Target, a transcriptional regulator from Planctomycetia: MALTREFIETIKDRADKSPAFRIGLLQEAATAFVTGEPELGRILLRDFVKCTIGFEKLANELGAKSPSVKRMLSAKGNPSSNNLAAIIDILQKQEGVTLDVVTQGKPKPKRSLEKV

Starting nanobody, numbered sequentially along its chain: QVQLAESGGGLVQPGGSLRLSCSASGGTGKIRYNGWYRQAPGKQRELVASIIVFGESFTNYADSVKGRFTISRDNVEKRVYLEMNNLKPEDTAVYYCNAEDYFTEYWGQGTQVTVSS

Structure prediction before any mutation:
């Protein structure tokens, strides 16, 4: 299973140049966790960290070692909920944003005829 | 598994316009990246235009098509378009739709675009 070089390089380039892209990436990571896709969530956080503060600085803020944090955010990682929460909190503060969770109902279908 | 289908190719005179469409069906992942690539006979496949979506969307273009081509994506992420204006003979190629969901890349079968007088 391989992604194109263009996709990967686009992520790196955009994250480097665009706060809006970085915030979007962080949003997608959080969304992945709340929608039951934690492997995707961890990989998105890993890529975000690689493109922003780096693992050394993140690990220092967590009171952990860099290889341990890299392992937590790997595809096969299993961070505690406390560690995951602390990571997300550090990252949103570094970007100067607060992530907020909202519920979204299904859009009501348009009706061609009225029904009771 | 995502399945992609291109449409809108054809024969057009230089200076003309075409609109390519790529529809996606099936699959279980959310598409983050869409690309249009082209391959002329005897040449390597090259990126023409791409769009990546993480929150907002961001577009990229090959230098040879900037200002003439526009990539766009449907809000429901099921269709991707390539508007091609002021077409030149050197734009003649098979155009391929690409989609990626962070784990898997998907490709369409290609649609022929021929620019000839």
């Amino acid at each position: 299973m391989a992604l194109t070089r263009e996709f990967i390089e686009t992520i790196k380039d955009r994250a480097d140049k665009s706060p809006a892209f970085r915030i979007g990436l962080l949003q997608e990571a959080a969304t992945a966790f709340v929608t039951g896709e934690p492997e995707l969530g961890r990989i998105l956080l890993r890529d975000f960290v690689k493109c922003t503060i780096g693992f050394e600085k993140l690990a220092n803020e967590l009171g952990a070692k860099s290889p341990s944090v890299k392992r937590m955010l790997s595809a096969k990682g299993n961070p505690s909920s406390n560690n995951l929460a602390a990571i997300i909190d550090i990252l949103q503060k570094q970007e100067g944003v607060t992530l907020d969770v909202v519920t979204q109902g299904k859009p009501k279908p348009k009706r061609s005829l009225e029904k009771v | 598994q995502v399945q992609l289908a291109e449409s809108g190719g054809g024969l057009v005179q230089p200076g003309g316009s075409l609109r390519l469409s790529c529809s996606a069906s099936g699959g279980t992942g959310k598409i983050r990246y869409n690309g249009w690539y082209r391959q002329a006979p005897g040449k390597q496949r090259e990126l023409v235009a791409s769009i990546i979506v993480f929150g907002e969307s961001f577009t990229n273009y090959a230098d040879s098509v900037k200002g003439r081509f526009t990539i766009s994506r449907d809000n429901v992420e099921k269709r991707v378009y390539l508007e091609m204006n002021n077409l030149k003979p050197e734009d003649t190629a098979v155009y391929y739709c690409n989609a990626e969901d962070y784990f898997t890349e998907y490709w369409g079968q290609g649609t022929q675009v021929t620019v000839s007088s």

All structures and binding effects described here were predicted by computation, and none was measured.

## Candidate 1: Y33K and F58R

When Y33K and F58R were introduced into the binder, predicted binding weakened greatly. Y33 in CDR1 had rested against target E6 and F7, and F58 in CDR2 against target R14 and F21. The candidate could not be placed reliably on the target. Exchanging aromatic rings for positive charges probably cost packing, and R58 may have repelled target R14, but the two effects could not be separated.

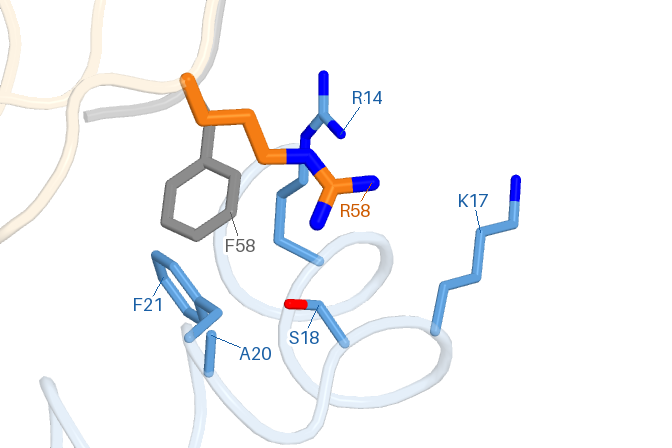
F58R, overlaid on the parent's pose near target R14, A20 and F21, with the old side chain gray, the new one orange and target residues blue. Each close-up shows one of several predicted models, with close polar atoms joined by dashes; the text counts only contacts that most of the models share.

## Candidate 2: Y102F

With Y102F, the binder was expected to bind far less tightly. Y102 in CDR3 had lain among target F7, I11, L40, I43, L44 and D47, and was hydrogen-bonded to D47. Phenylalanine kept the ring and removed only the hydroxyl, yet no dependable binding arrangement emerged. The hydrogen bond therefore appeared to anchor the ring in this largely hydrophobic site.

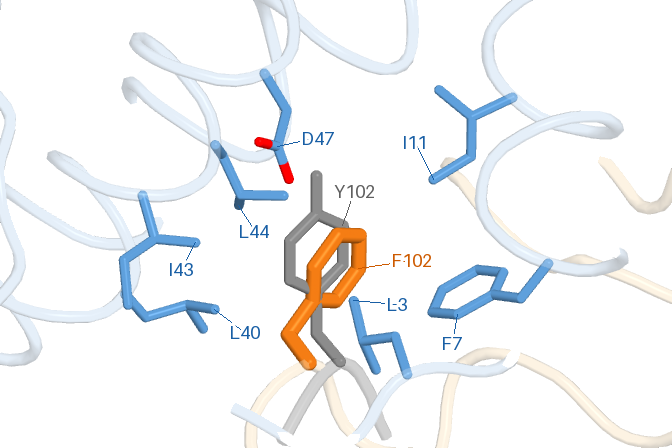
Y102F among target F7, I11, L40, I43, L44 and D47.

## Candidate 3: T104G

The predicted effect of T104G was weaker binding. T104 in CDR3 had packed against target M1, whereas the glycine candidate's position on the target was uncertain. Losing so modest a contact may not have been the whole cause, since glycine also makes a backbone more flexible and could have loosened the loop carrying Y102.

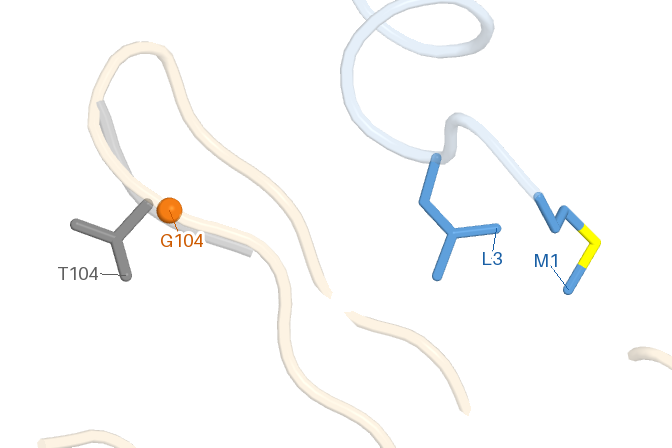
T104G beside target M1 and L3.

## Candidate 4: I52R

I52R, applied to this binder, yielded a much looser predicted complex. I52 in CDR2 had nestled against target F7, T10, I11 and F21, a mostly nonpolar helical surface. With arginine, no convincing complex was found. A long, charged side chain presumably fitted poorly there, giving up water without gaining a compensating partner.

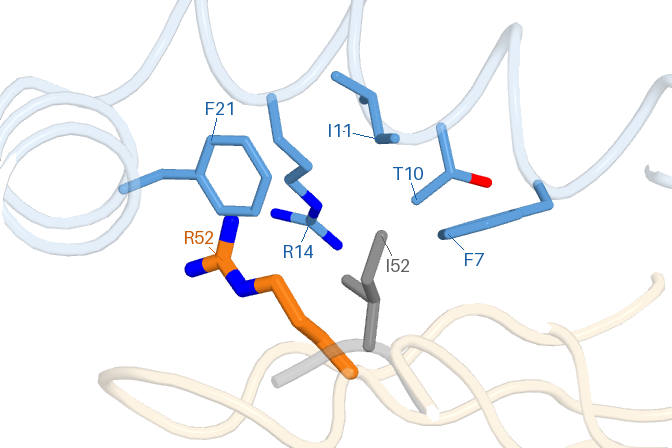
I52R, overlaid on the parent's pose near target F7, T10, I11, R14 and F21.

## Candidate 5: Y33H

Here Y33H was examined, and predicted binding was diminished by it. The tyrosine had covered target E6 and F7, while the histidine candidate settled into no reliable pose. Histidine is aromatic but smaller and more polar, which suggested that this CDR1 position needed a broad packing surface. The starting design remained the parent sequence.

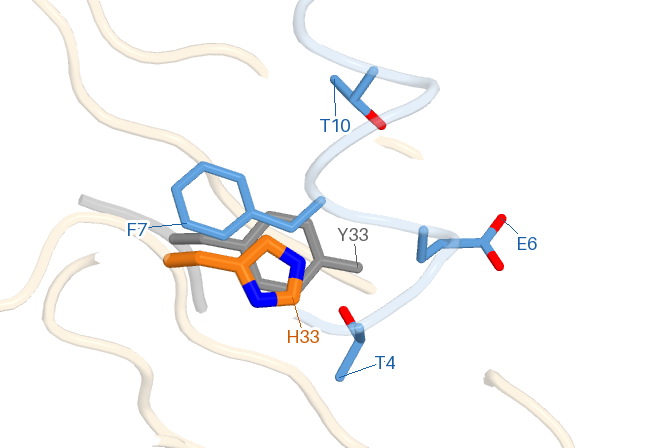
Y33H near target T4, E6, F7 and T10.

## Candidate 6: Y33W and E105Q

With Y33W and E105Q, the modelled complex seemed more tightly bound. W33 retained the contacts with target E6 and F7 and extended to T10. In CDR3, E105 had grazed target A2, L3 and T4, and the neutral Q105 also brushed M1. Elsewhere, binder F54 reached target F7, and the backbone of binder G55 formed a hydrogen bond to target E28.

The larger ring offered a plausible explanation, consistent with the results for histidine and lysine, although neither replacement was tested alone. Both were carried forward in the new parent sequence.

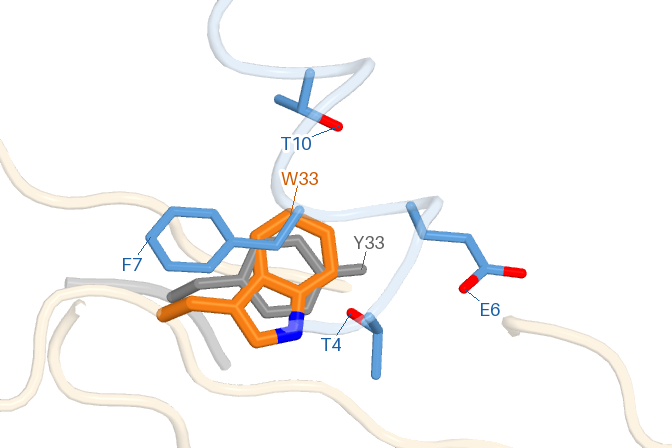
Y33W near target T4, E6, F7 and T10.

## Candidate 7: I51V

When I51V was introduced, predicted binding stayed about the same. Neither isoleucine nor valine at this CDR2 position made lasting contact with the target. Shortening a branched hydrophobic side chain by one carbon was apparently tolerated, but it offered no advantage and was not retained.

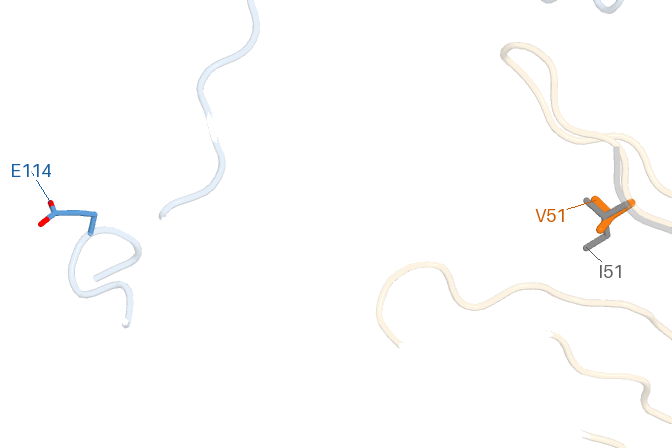
I51V shown with target E114.

## Candidate 8: S57G

With S57G, the binder was expected to bind less tightly. Position 57 in CDR2 had no persistent target contact before or after. However, binder I52 lost its packing against target F7 and I11, and binder F54 lost its contact with F7. The serine may have acted indirectly, helping the loop hold a shape that glycine did not maintain.

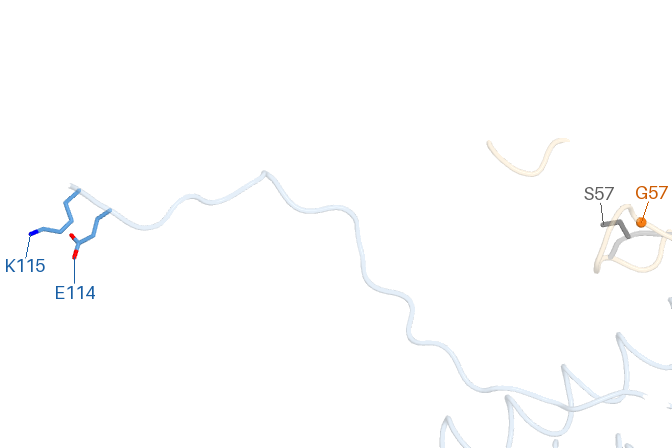
S57G shown with target E114 and K115.

## Candidate 9: Y102I and T104F

The expected effect of Y102I together with T104F was much weaker binding. Y102 had occupied its hydrophobic site and bonded to target D47, while T104 only skimmed target L3 in this parent sequence. The candidate gave no trustworthy pose. Isoleucine lacks both the ring and the hydroxyl, so the loss of those features could have sufficed, given candidate 2. The contribution of T104F remained unknown.

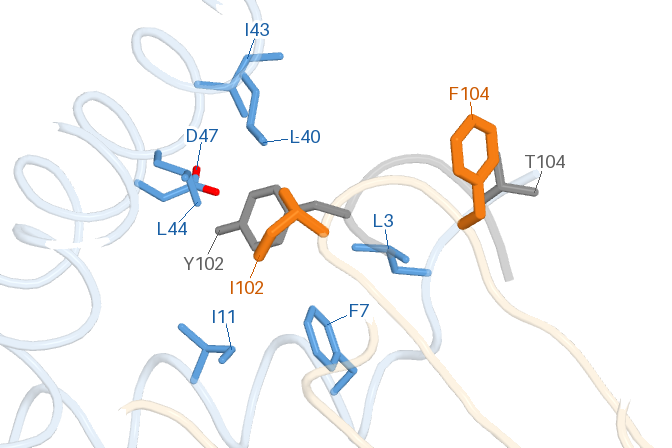
Y102I and T104F with target L3, F7, I11, L40, I43, L44 and D47.

## Candidate 10: G55S

G55S, applied to the parent sequence, yielded a far looser predicted complex. The backbone of G55 in CDR2 had hydrogen-bonded to target E28, but serine lost that bond and merely grazed target Q27. Binder F54 also lost target F7 and L44, and binder Y102 lost target I11. Glycine can adopt backbone angles that strain other residues, and this turn may have depended on them.

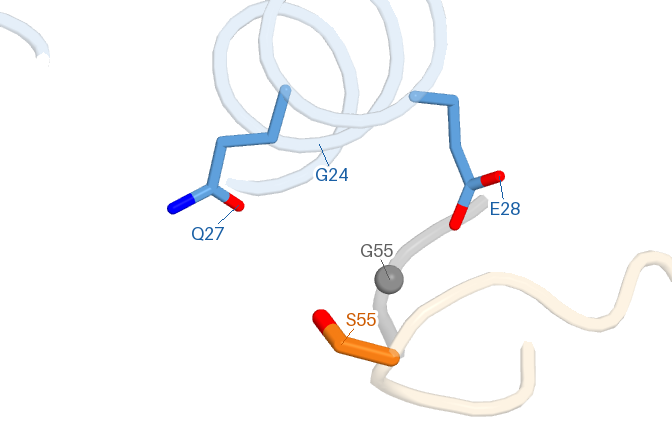
G55S beside target G24, Q27 and E28.

## Candidate 11: T59I

Here T59I was examined, and predicted binding was essentially unaffected. This CDR2 residue hydrogen-bonded to target R14 through its backbone, which isoleucine did as well as threonine. That probably explained the tolerance. Binder F54 gained a contact with target I11 without evident benefit, and the parent sequence kept T59.

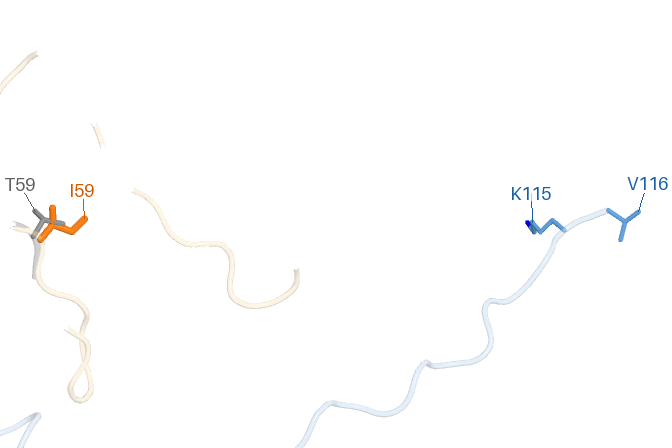
T59I shown with target K115 and V116.

## Candidate 12: F103L

With F103L, the modelled complex seemed more loosely bound. F103 in CDR3 had lain against target E39, L40 and I43, whereas leucine left that helix and touched target M1. In CDR2, F58 lost target A20, and T59 lost its bond to target R14. Hydrophobicity alone seemed insufficient, and the flat ring may have helped seat the whole binder.

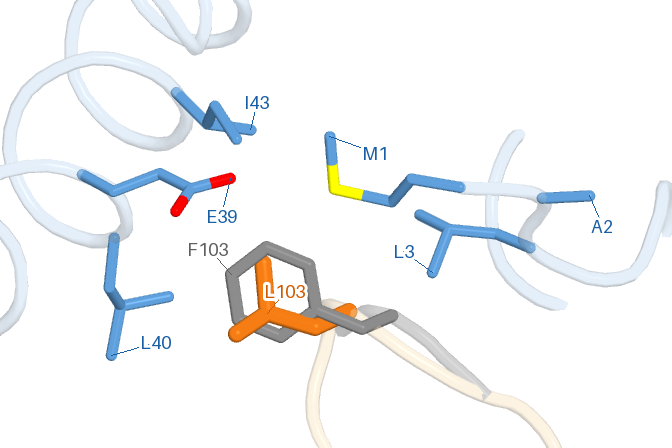
F103L with target M1, E39, L40 and I43.

## Candidate 13: F54M

When F54M was introduced, predicted binding improved. F54 in CDR2 had contacted target F7, F21, G24, L25, E28 and L44. Methionine kept F21, G24, L25 and L44 but gave up F7 and E28, so the gain did not come from a longer contact list. A flexible nonpolar chain may have fitted this hollow more comfortably than a rigid ring. M54 joined the parent sequence.

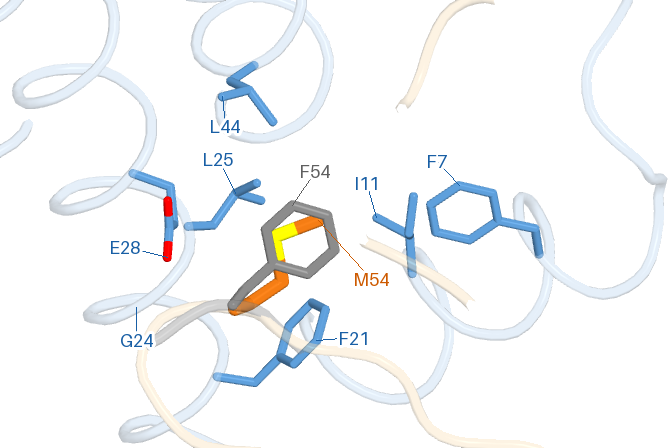
F54M among target F7, F21, G24, L25, E28 and L44.

## Candidate 14: R32F

With R32F, the binder was expected to bind more tightly. R32 in CDR1 had formed a salt bridge with target E28. Phenylalanine instead packed against target F7, E28 and L40, and binder Q105 gained packing against target T4. Exposed salt bridges often contribute little because water competes for both charges, so covering nonpolar surface was probably worth more. This candidate became the parent sequence.

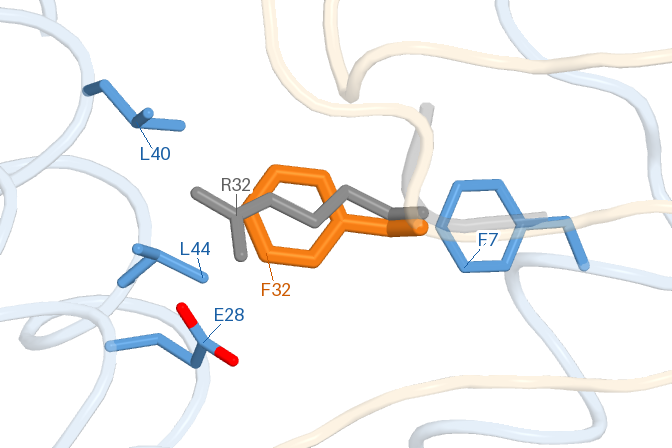
R32F near target F7, E28, L40 and L44.

## Candidate 15: M54H

The predicted effect of M54H was far weaker binding. Histidine kept methionine's contacts with target F21 and L25 but lost G24 and L44. Binder F32 lost target F7, and binder Y102 lost its packing against target D47 while gaining L3. Since phenylalanine had been accommodated at position 54, the difficulty was probably histidine's polarity more than its ring shape.

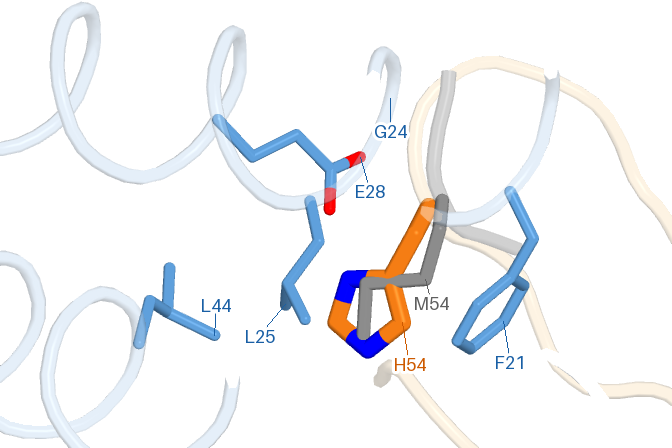
M54H among target F21, G24, L25, E28 and L44.

## Candidate 16: F58I

F58I, applied to the parent sequence, yielded a looser predicted complex. Isoleucine preserved the contacts with target R14 and F21 but no longer reached A20. The bond from binder T59 to target R14 disappeared, binder F103 lost target I43, and binder M54 traded target G24 for E28. An aromatic face, able to lie against arginine, may have steadied this edge better than a branched chain.

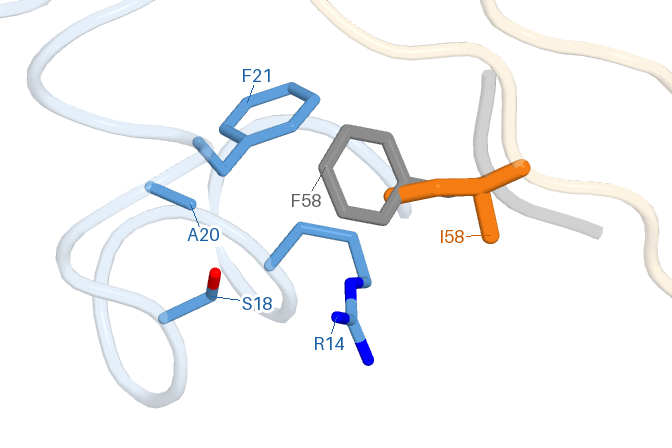
F58I near target R14, S18, A20 and F21.

## Candidate 17: G55S

Here G55S was examined in the parent sequence now carrying F32 and M54, and predicted binding was diminished. Serine hydrogen-bonded to target Q27, but the backbone bond to target E28 was lost. Binder F32 lost target F7, while binder M54 lost target L44 and gained E28. As in candidate 10, serine seemed to disturb neighboring packing, and the new bond did not compensate.

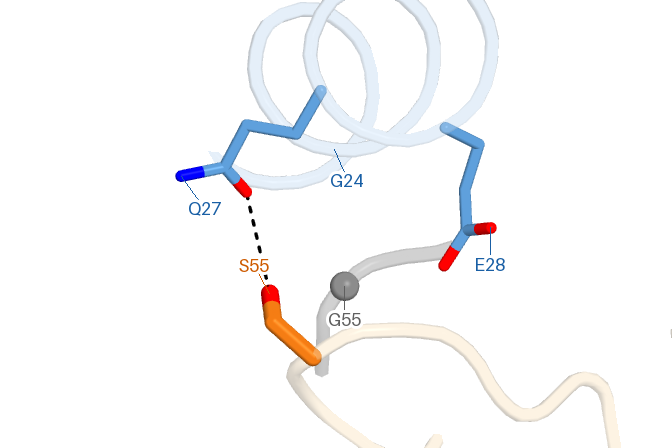
G55S with target G24, Q27 and E28.

## Candidate 18: F32L and T59K

With F32L and T59K, the modelled complex seemed more loosely bound. Where F32 had packed against target F7, E28 and L40, leucine only brushed these residues and L44. K59 preserved the backbone bond to target R14. Binder M54 gained target E28, and binder Q105 lost its packing against target T4. Poorer filling at position 32 was a plausible cause, but a penalty from lysine near target R14 could not be excluded.

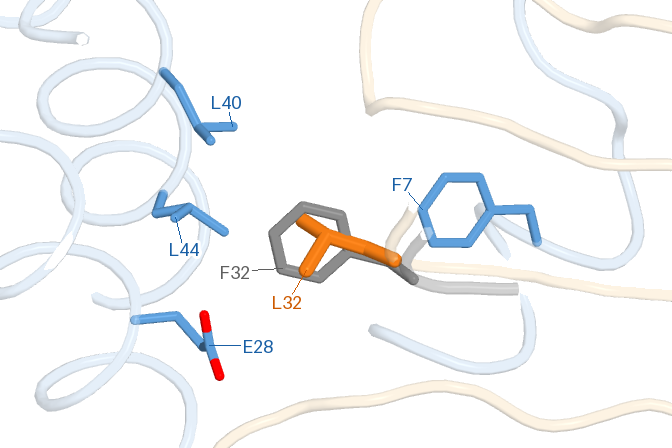
F32L near target F7, E28, L40 and L44.

## Candidate 19: T104W

When T104W was introduced, predicted binding stayed about the same. Threonine had only lightly touched target M1 and L3. Tryptophan packed against M1, but binder Q105 lost its own contact with that residue, so one interaction may simply have displaced another. The replacement was not retained.

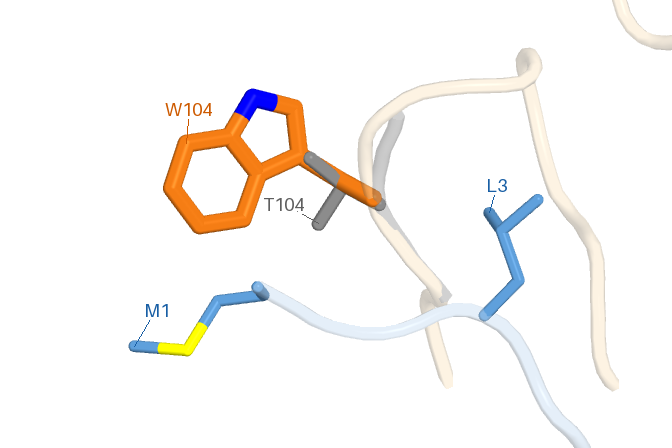
T104W beside target M1 and L3.

## The resulting design

Candidate 14 was the best design overall, carrying R32F, Y33W, F54M and E105Q. Its interface was modelled with confidence, and its predicted binding was far stronger than that of the starting design.

Final sequence: QVQLAESGGGLVQPGGSLRLSCSASGGTGKIFWNGWYRQAPGKQRELVASIIVMGESFTNYADSVKGRFTISRDNVEKRVYLEMNNLKPEDTAVYYCNAEDYFTQYWGQGTQVTVSS

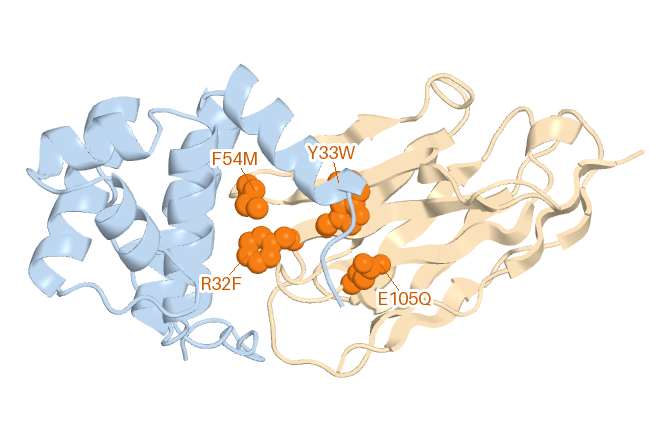
The whole final complex, with the target pale blue, the binder pale orange and side chains that differ from the start as orange spheres.

## What the predictions favored

The predictions favored nonpolar coverage of the target's helices, especially around F7, F21, L40 and L44. In the binder, this meant phenylalanine at 32, 58 and 103, isoleucine at 52, flexible methionine at 54, and a large aromatic at 33, although tryptophan was only tested alongside E105Q. Position 102 called for tyrosine, combining a packing ring with a hydroxyl for target D47.

Other polar contacts surrounded this core. The backbones of binder G55 and T59 bonded to target E28 and R14, and the final model also linked binder K30 to target E28, Y37 to target E6, E100 to target T4, and Q105 to target A2. Binder positions 51, 59 and 104 tolerated valine, isoleucine and tryptophan, respectively, without gain.

The predictions disfavored arginine at 52, histidine at 33 or 54, aliphatic substitutes for the rings at 58 and 103, and any loss of the Y102 hydroxyl. They also favored preserving loop shape, by keeping glycine at 55 and avoiding it at 57 and 104.